# Substitutions in a nanobody against a Vgr family protein

The target is a type VI secretion system Vgr family protein from Pseudomonadota.

Target sequence: MPSQSDLRFTFQPLAGQIDFEVVSFELDEMISSPFQLKLELISFEDEVDFGQLLDKPVLFTIWRGERPLRYVHGLVSSFSQGETGFYRTRYRALVEPVLARACLRSNWRIFQQKTVPQILELMLRRQGIARFEINSMGEHQVREFCVQAGETDLDFIARLAGEEGFVYRFEHT

Starting nanobody, numbered sequentially along the chain: QLQLVESGGGLVQAGGSMRLSCAASRNLSSLPVGWHRQAPGKQRELVAKIFRGRTKYADSVKGRFTISRDNTKNTVYLQMNSLKVEDTAVYYCAAELIYDNRAYWGQGTQVTVSS

A model of the two together, with the target as the first chain:
């Protein structure tokens, strides 16, 4: 078996031309929670345009030699410049799924005559999430009224999922 | 404990070519390395730098100088073509250790371009 010494990591913004190298990372994943990927990066570029990175898609890849083992797709939710060395500058990035944006807005909404799976589908599409699957077994009760009462869109989604016994996770290809 | 030794300097006529070498006591393949120069009475300036497959050059030398690396010899080169009198300087090799952000310098080699 290949050892851990064959492992390498890449961070690739899907827009722009800046080359980064990964110094370190931490990937925090939990069932039914948006993942967080924290990265320490370096680059030859000391004048990085943050507007080309913030809220833009990136791909983080774990490699064994030249074989990709794992992908993480997400958006850069924060980006900062650290120490400037002699030739290279350090950066920190936080990468989260699109769903994490749902924590940025609170709303008052009512849904009438819908099941929880139907409401979840509407909420996911509202967040701009086009690729999702809702896999449920059994009957889900039609709710005469379902109210989002000033909670964030993420908290509302999580509350409804929890009420119906759903869990969720992120899949990357 | 990184040691860098420059070689290949000397006297050359304007329009000529010269190749400088920076030999290292350790493997340089994972470190950024650069060439700098200092003319009499002037500040030391970056000439070229290389990290893995990426290079950058000062505008004054772009198109004339090429930095390259031979990992089997732990050596970084600066190929200097179409030399000008203004290129006369002491040329220094430097490397950066990734985790401490410090540069380690060689002792320098003199390049003199005569008209």
């Amino acid at each position: 078996m290949p050892s851990q010494s064959d492992l390498r990591f890449t961070f690739q913004p899907l827009a722009g031309q800046i080359d980064f190298e990964v110094v370190s990372f931490e990937l925090d994943e939990m069932i039914s929670s948006p993942f967080q990927l924290k990265l320490e990066l370096i680059s030859f570029e000391d004048e990085v345009d943050f507007g080309q990175l913030l809220d833009k898609p990136v791909l983080f890849t774990i490699w064994r030699g030249e074989r990709p083992l794992r992908y993480v797709h997400g958006l850069v939710s924060s980006f900062s410049q650290g120490e400037t060395g002699f030739y290279r500058t350090r950066y920190r990035a936080l990468v989260e799924p699109v769903l994490a944006r749902a924590c940025l807005r609170s709303n008052w909404r009512i849904f009438q005559q819908k099941t929880v799976p139907q409401i979840l589908e509407l909420m996911l599409r509202r967040q701009g999430i086009a690729r999702f699957e809702i896999n449920s077994m059994g009957e889900h009760q039609v709710r005469e009224f379902c109210v989002q009462a000033g909670e964030t869109d993420l908290d509302f989604i999580a509350r409804l999922a929890g009420e119906e016994g759903f869990v969720y996770r992120f899949e990357h290809t | 404990q990184l040691q860098l030794v420059e070689s290949g300097g000397g006297l050359v006529q304007a329009g000529g070519s010269m190749r400088l070498s920076c030999a290292a006591s350790r493997n340089l393949s994972s470190l950024p390395v650069g060439w700098h120069r200092q003319a009499p009475g002037k500040q030391r300036e970056l000439v070229a730098k290389i990290f893995r497959g990426r290079t950058k050059y000062a505008d004054s030398v772009k198109g004339r100088f090429t930095i390259s690396r031979d990992n089997t010899k732990n050596t970084v080169y600066l190929q200097m073509n179409s030399l000008k009198v203004e290129d006369t300087a002491v040329y220094y090799c430097a490397a950066e250790l990734i985790y401490d952000n410090r540069a380690y310098w060689g002792q320098g080699t003199q390049v003199t371009v005569s008209s």

All structures and effects on binding described here are computed predictions, not measurements.

## 1. Asn101Asp

Asn101Asp, in CDR3, has a positive predicted effect, and this candidate becomes the current lead. Asn101 hydrogen-bonds to target Glu83, whereas aspartate sets a like charge beside it; both touch target Gly85. This does not explain the gain, although elsewhere binder Lys56 and Ala94 now meet target Phe44 and Phe86, respectively.

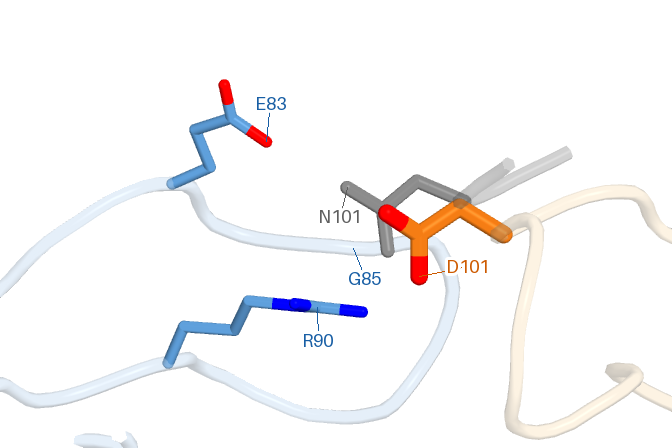
Asn101Asp near target Glu83, Gly85 and Arg90, with the old side chain gray, the new one orange and target residues blue. Here and below, any dashes link polar atoms that lie close in one sampled model; some don't hold up in repeat predictions, and the text doesn't count them.

## 2. Gly34Glu/Arg54Tyr/Thr55Phe/Ile98Tyr

Gly34Glu/Arg54Tyr/Thr55Phe/Ile98Tyr is far inferior to the current lead by the score, and no reliable binding geometry emerges. In the lead, binder Gly34 makes a backbone hydrogen bond with target Tyr87, and binder Arg54 forms a salt bridge with target Asp19. Disturbing either could be costly, but the four effects cannot be separated.

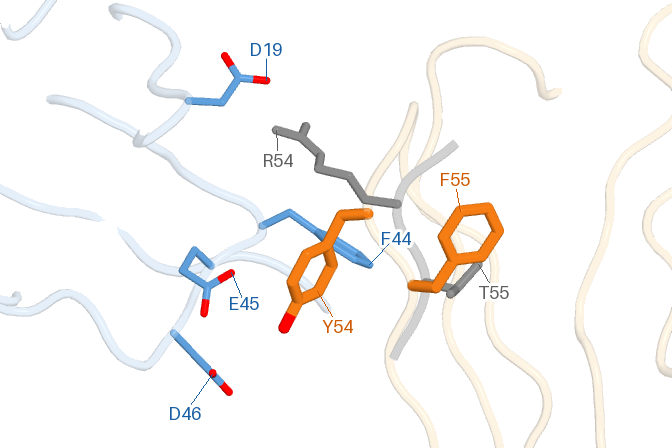
Arg54Tyr and Thr55Phe, overlaid on the earlier pose, near target Asp19, Phe44 and Glu45.

## 3. Glu96Asn

The predicted effect of Glu96Asn is negative. In the lead, this CDR3 glutamate pairs with target Arg88 and hydrogen-bonds to the backbone of target Tyr87 and Arg88. Asparagine is shorter and neutral, so it probably cannot sustain this network, though the candidate's placement is uncertain.

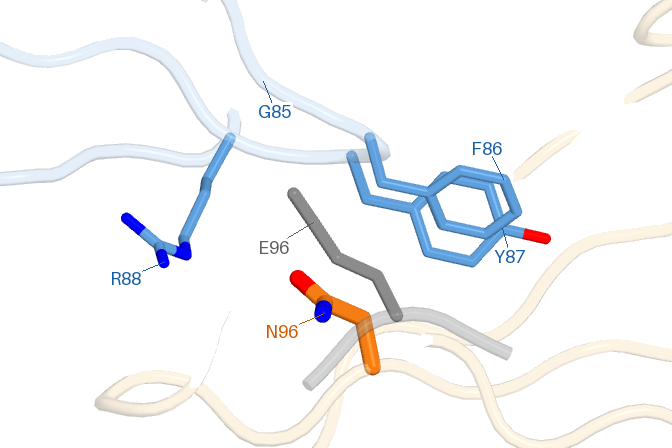
Glu96Asn beside the target loop from Gly85 to Arg88.

## 4. Arg54Glu

Arg54Glu, in CDR2, is inferior by the score. The arginine lies against target Phe44 and forms a salt bridge with target Asp19. Reversing the charge presumably removes an attraction that this version of CDR2 relies on, but the new contacts cannot be assigned with confidence.

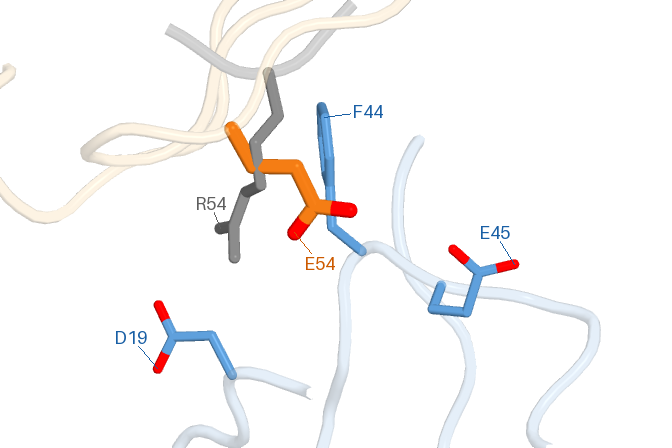
Arg54Glu near target Asp19, Phe44 and Glu45.

## 5. Pro32Ile/Phe51Met/Arg54Lys

Pro32Ile/Phe51Met/Arg54Lys is superior by the score, and all three substitutions are carried forward. In CDR1, Ile32 keeps proline's contacts with target Phe44, Tyr87 and Arg88. In CDR2, the flexible Met51 retains target Glu21 and Phe44 and also reaches Ile42 and Ser43. Binder Lys54 moves the salt bridge from target Asp19 to Glu21. Broader packing may contribute, but no substitution is tested alone.

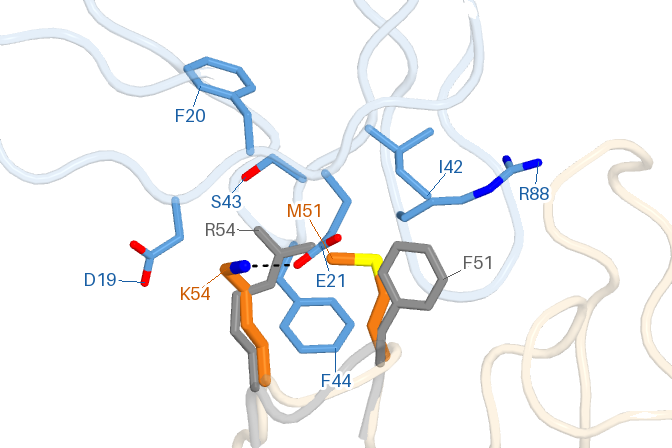
Phe51Met and Arg54Lys, with the old binder overlaid on the new pose, near target Asp19, Glu21, Ile42 and Phe44.

## 6. Asp100Glu

Asp100Glu is essentially neutral by the score, so the current lead keeps aspartate. Either CDR3 residue makes a backbone hydrogen bond with target Arg88, an interaction that need not depend on side-chain length.

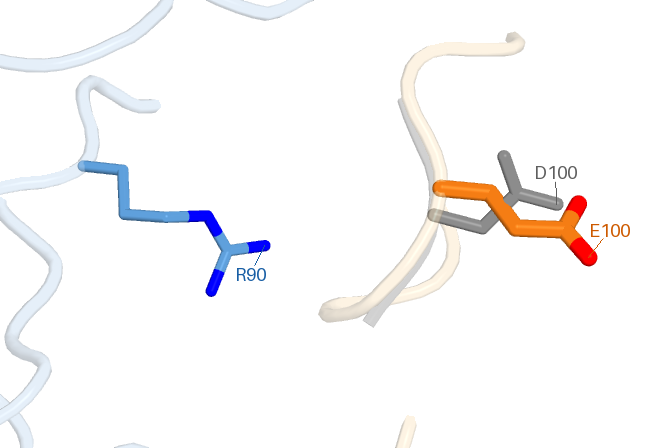
Asp100Glu near target Arg90.

## 7. Ile32Trp/Thr55Tyr/Asp100Asn

Ile32Trp/Thr55Tyr/Asp100Asn has a strongly negative predicted effect. In the lead, binder Ile32 sits among target Phe44, Tyr87 and Arg88, while binder Thr55 only grazes Phe44. Two large aromatic side chains may crowd this region, but there is no dependable model of the complex to confirm it.

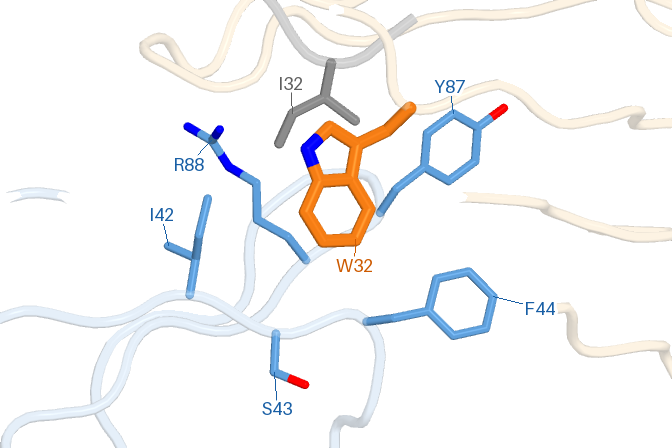
Ile32Trp among target Ile42, Phe44, Tyr87 and Arg88.

## 8. Gly34Leu/Ile98Gly/Asp100Ile

By the score, Gly34Leu/Ile98Gly/Asp100Ile is far inferior, and its position on the target is unresolved. Glycine at binder position 98 removes the side chain that rests on target Val23 and Ile42. Leucine adds bulk where binder Gly34 meets target Tyr87, and isoleucine replaces an acid near target Arg88. Any of these could contribute.

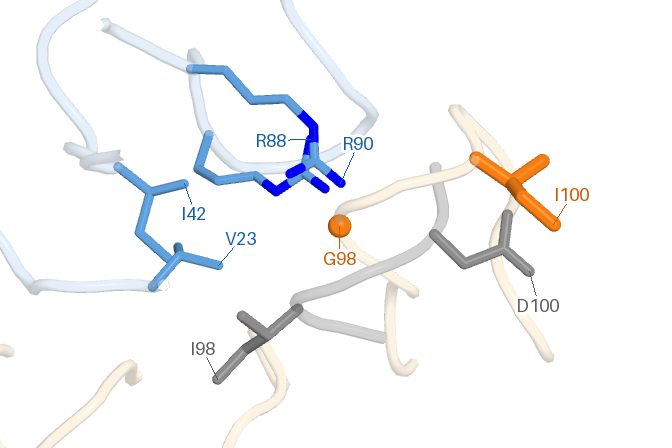
Ile98Gly and Asp100Ile, overlaid on the earlier pose, near target Val23, Ile42, Arg88 and Arg90.

## 9. Met51Tyr/Lys54His/Glu96Tyr

For Met51Tyr/Lys54His/Glu96Tyr, the predicted effect is large and negative. The lead has salt bridges from binder Lys54 to target Glu21 and from binder Glu96 to target Arg88. A mostly uncharged histidine and a tyrosine are unlikely to preserve them, and a rigid ring may not reproduce the packing of binder Met51. The candidate's own contacts remain uncertain.

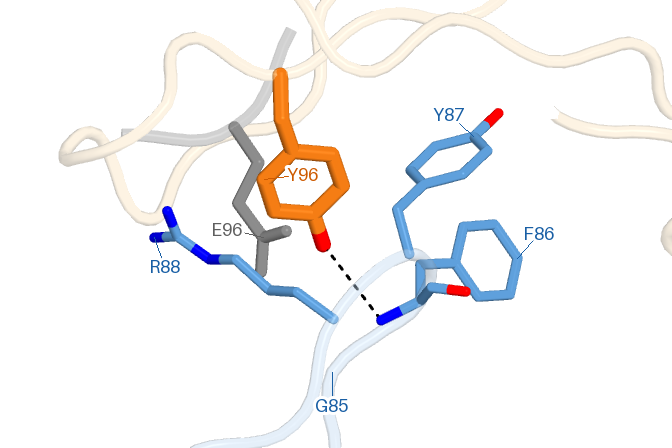
Glu96Tyr beside target Gly85, Phe86, Tyr87 and Arg88.

## 10. Arg52Phe/Gly53Tyr/Lys54Glu/Ala103Ser

Arg52Phe/Gly53Tyr/Lys54Glu/Ala103Ser is superior by the score and becomes the current lead. Binder Phe52 lies against target Glu21 and Ile42. Binder Tyr53 reaches target Arg8 and Glu21, where glycine had no steady contact. Both salt bridges to Glu21 disappear, but binder residues 52 to 54 each make a backbone hydrogen bond with it. Binder Ser103, like alanine, touches target Phe86.

The new packing and hydrogen bonds plausibly outweigh the repulsion between binder Glu54 and target Asp19 and Glu21. Glutamate here was unfavorable in candidate 4, so it may be tolerated in this setting without being helpful.

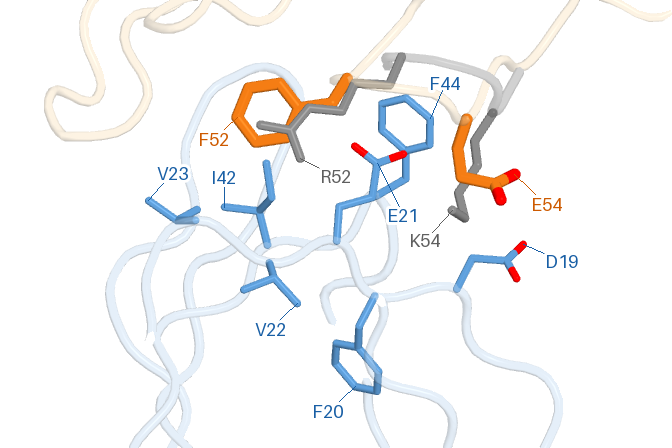
Lys54Glu and Arg52Phe near target Asp19, Glu21, Ile42 and Phe44.

## 11. Ile50Phe/Tyr53Arg/Ile98Phe/Tyr99Trp

The predicted effect of Ile50Phe/Tyr53Arg/Ile98Phe/Tyr99Trp is strongly negative. Binder Arg53 gives up tyrosine's contacts and brings a positive charge close to target Arg8. Binder Trp99 loses the hydrogen bond to target Glu40 and the close fit against target Val23 and Arg90. These losses probably exceed what binder Phe98 gains with target Ile42 and Arg90. Binder position 50 remains peripheral.

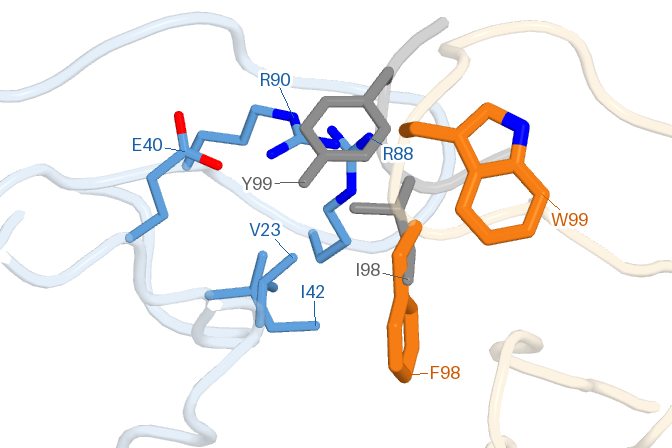
Ile98Phe and Tyr99Trp near target Val23, Glu40, Ile42 and Arg90.

## 12. Thr55Val/Glu96Gln/Ile98His

Thr55Val/Glu96Gln/Ile98His proves inferior by the score. Binder Val55 and His98 keep their predecessors' contacts. Binder Gln96 preserves glutamate's packing but loses the salt bridge to target Arg88 and the hydrogen bond to the backbone of target Phe86. Together with candidate 3, this suggests that the charge at position 96 matters.

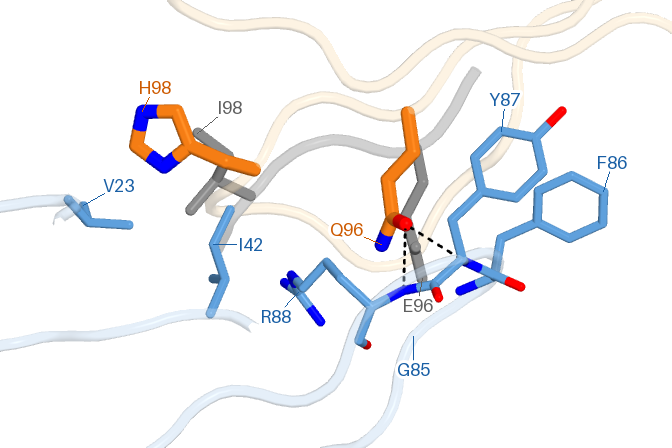
Glu96Gln and Ile98His near target Val23, Phe86, Tyr87 and Arg88.

## 13. Ile32Met/Gly34Tyr/Tyr53Arg/Asp101Phe

Ile32Met/Gly34Tyr/Tyr53Arg/Asp101Phe has a large negative predicted effect and yields no trustworthy arrangement. Judging from the lead, it puts a bulky ring next to target Tyr87, a positive charge by target Arg8 and a hydrophobic group beside target Glu83. Their individual costs are unknown.

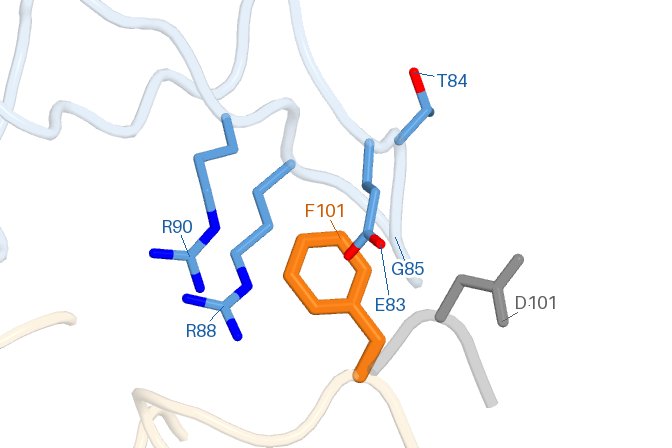
Asp101Phe near target Glu83, Gly85, Arg88 and Arg90.

## 14. Gly34Leu

Gly34Leu alone is far inferior by the score. The backbone of this CDR1 glycine hydrogen-bonds to target Tyr87, whereas the leucine candidate cannot be placed reliably. The absence of a side chain probably leaves room for the target's ring, which also fits candidates 2, 8 and 13.

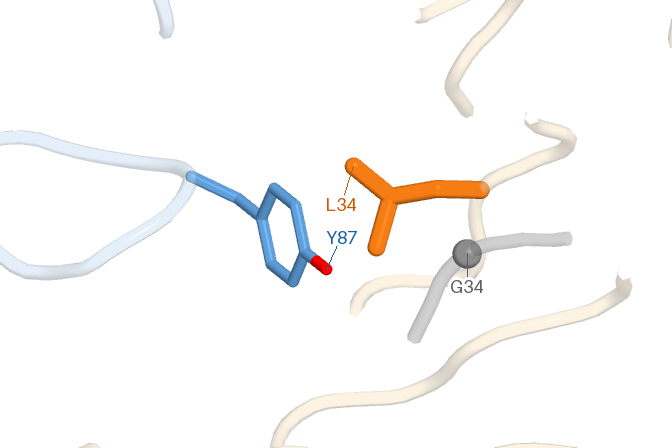
Gly34Leu beside target Tyr87.

## 15. Lys49Phe/Ala95Leu/Glu96Lys/Asp101Lys

With Lys49Phe/Ala95Leu/Glu96Lys/Asp101Lys, the predicted effect is strongly negative. Lysine at binder position 96 would face target Arg88 with a like charge, and bulkier residues at binder positions 49 and 95 could crowd target Tyr87. Binder Lys101 might attract target Glu83, but the modelled complex is too uncertain to show this.

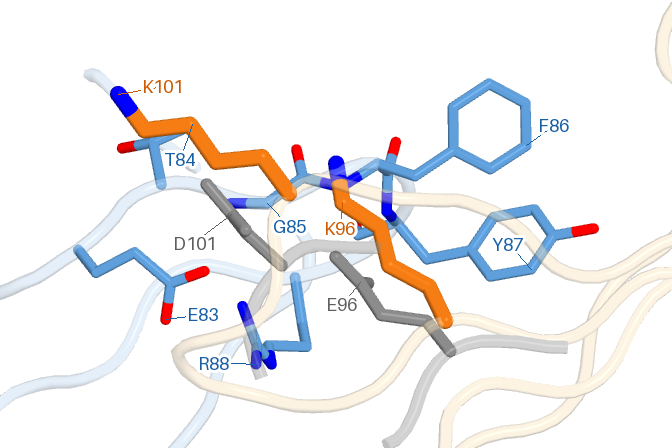
Glu96Lys and Asp101Lys, overlaid on the earlier pose, along target residues Glu83 to Arg88.

## The resulting design

Candidate 10 is the best overall, far superior to the starting nanobody by the score, with a moderately confident predicted interface. It carries Pro32Ile/Phe51Met/Arg52Phe/Gly53Tyr/Arg54Glu/Asn101Asp/Ala103Ser.

Final sequence: QLQLVESGGGLVQAGGSMRLSCAASRNLSSLIVGWHRQAPGKQRELVAKIMFYETKYADSVKGRFTISRDNTKNTVYLQMNSLKVEDTAVYYCAAELIYDDRSYWGQGTQVTVSS

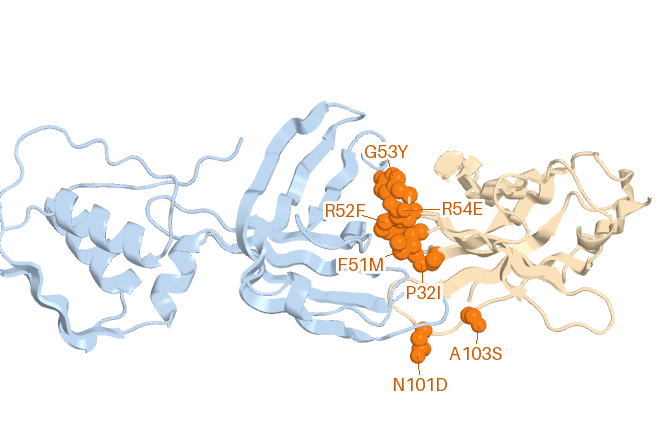
The final complex, with the target pale blue, the binder pale orange and side chains that differ from the start as orange spheres.

## What the target wants from a binder

At the target loop from Gly85 to Arg88, the predictions favor glycine at binder position 34, next to target Tyr87, and glutamate at 96, which engages both target Arg88 and the loop backbone. Binder Ile32 and Lys49 also contact this loop, as do the untested framework residues His36 and Trp105.

Around target Glu21, Ile42 and Phe44, the favored CDR2 combines a flexible Met51 with aromatic residues at 52 and 53 and backbone hydrogen bonds, although these features were introduced only in groups. In CDR3, Ile98 and Tyr99 cover target Val23, and the tyrosine also hydrogen-bonds to target Glu40. Aspartate is preferred to asparagine at binder position 101, for reasons the contacts leave unclear.

The predictions argue most directly against adding bulk at binder position 34 or removing the acid at 96. With less certainty, since they appear only alongside other substitutions, tryptophan at 32 or 99 and arginine at 53 are also disfavored.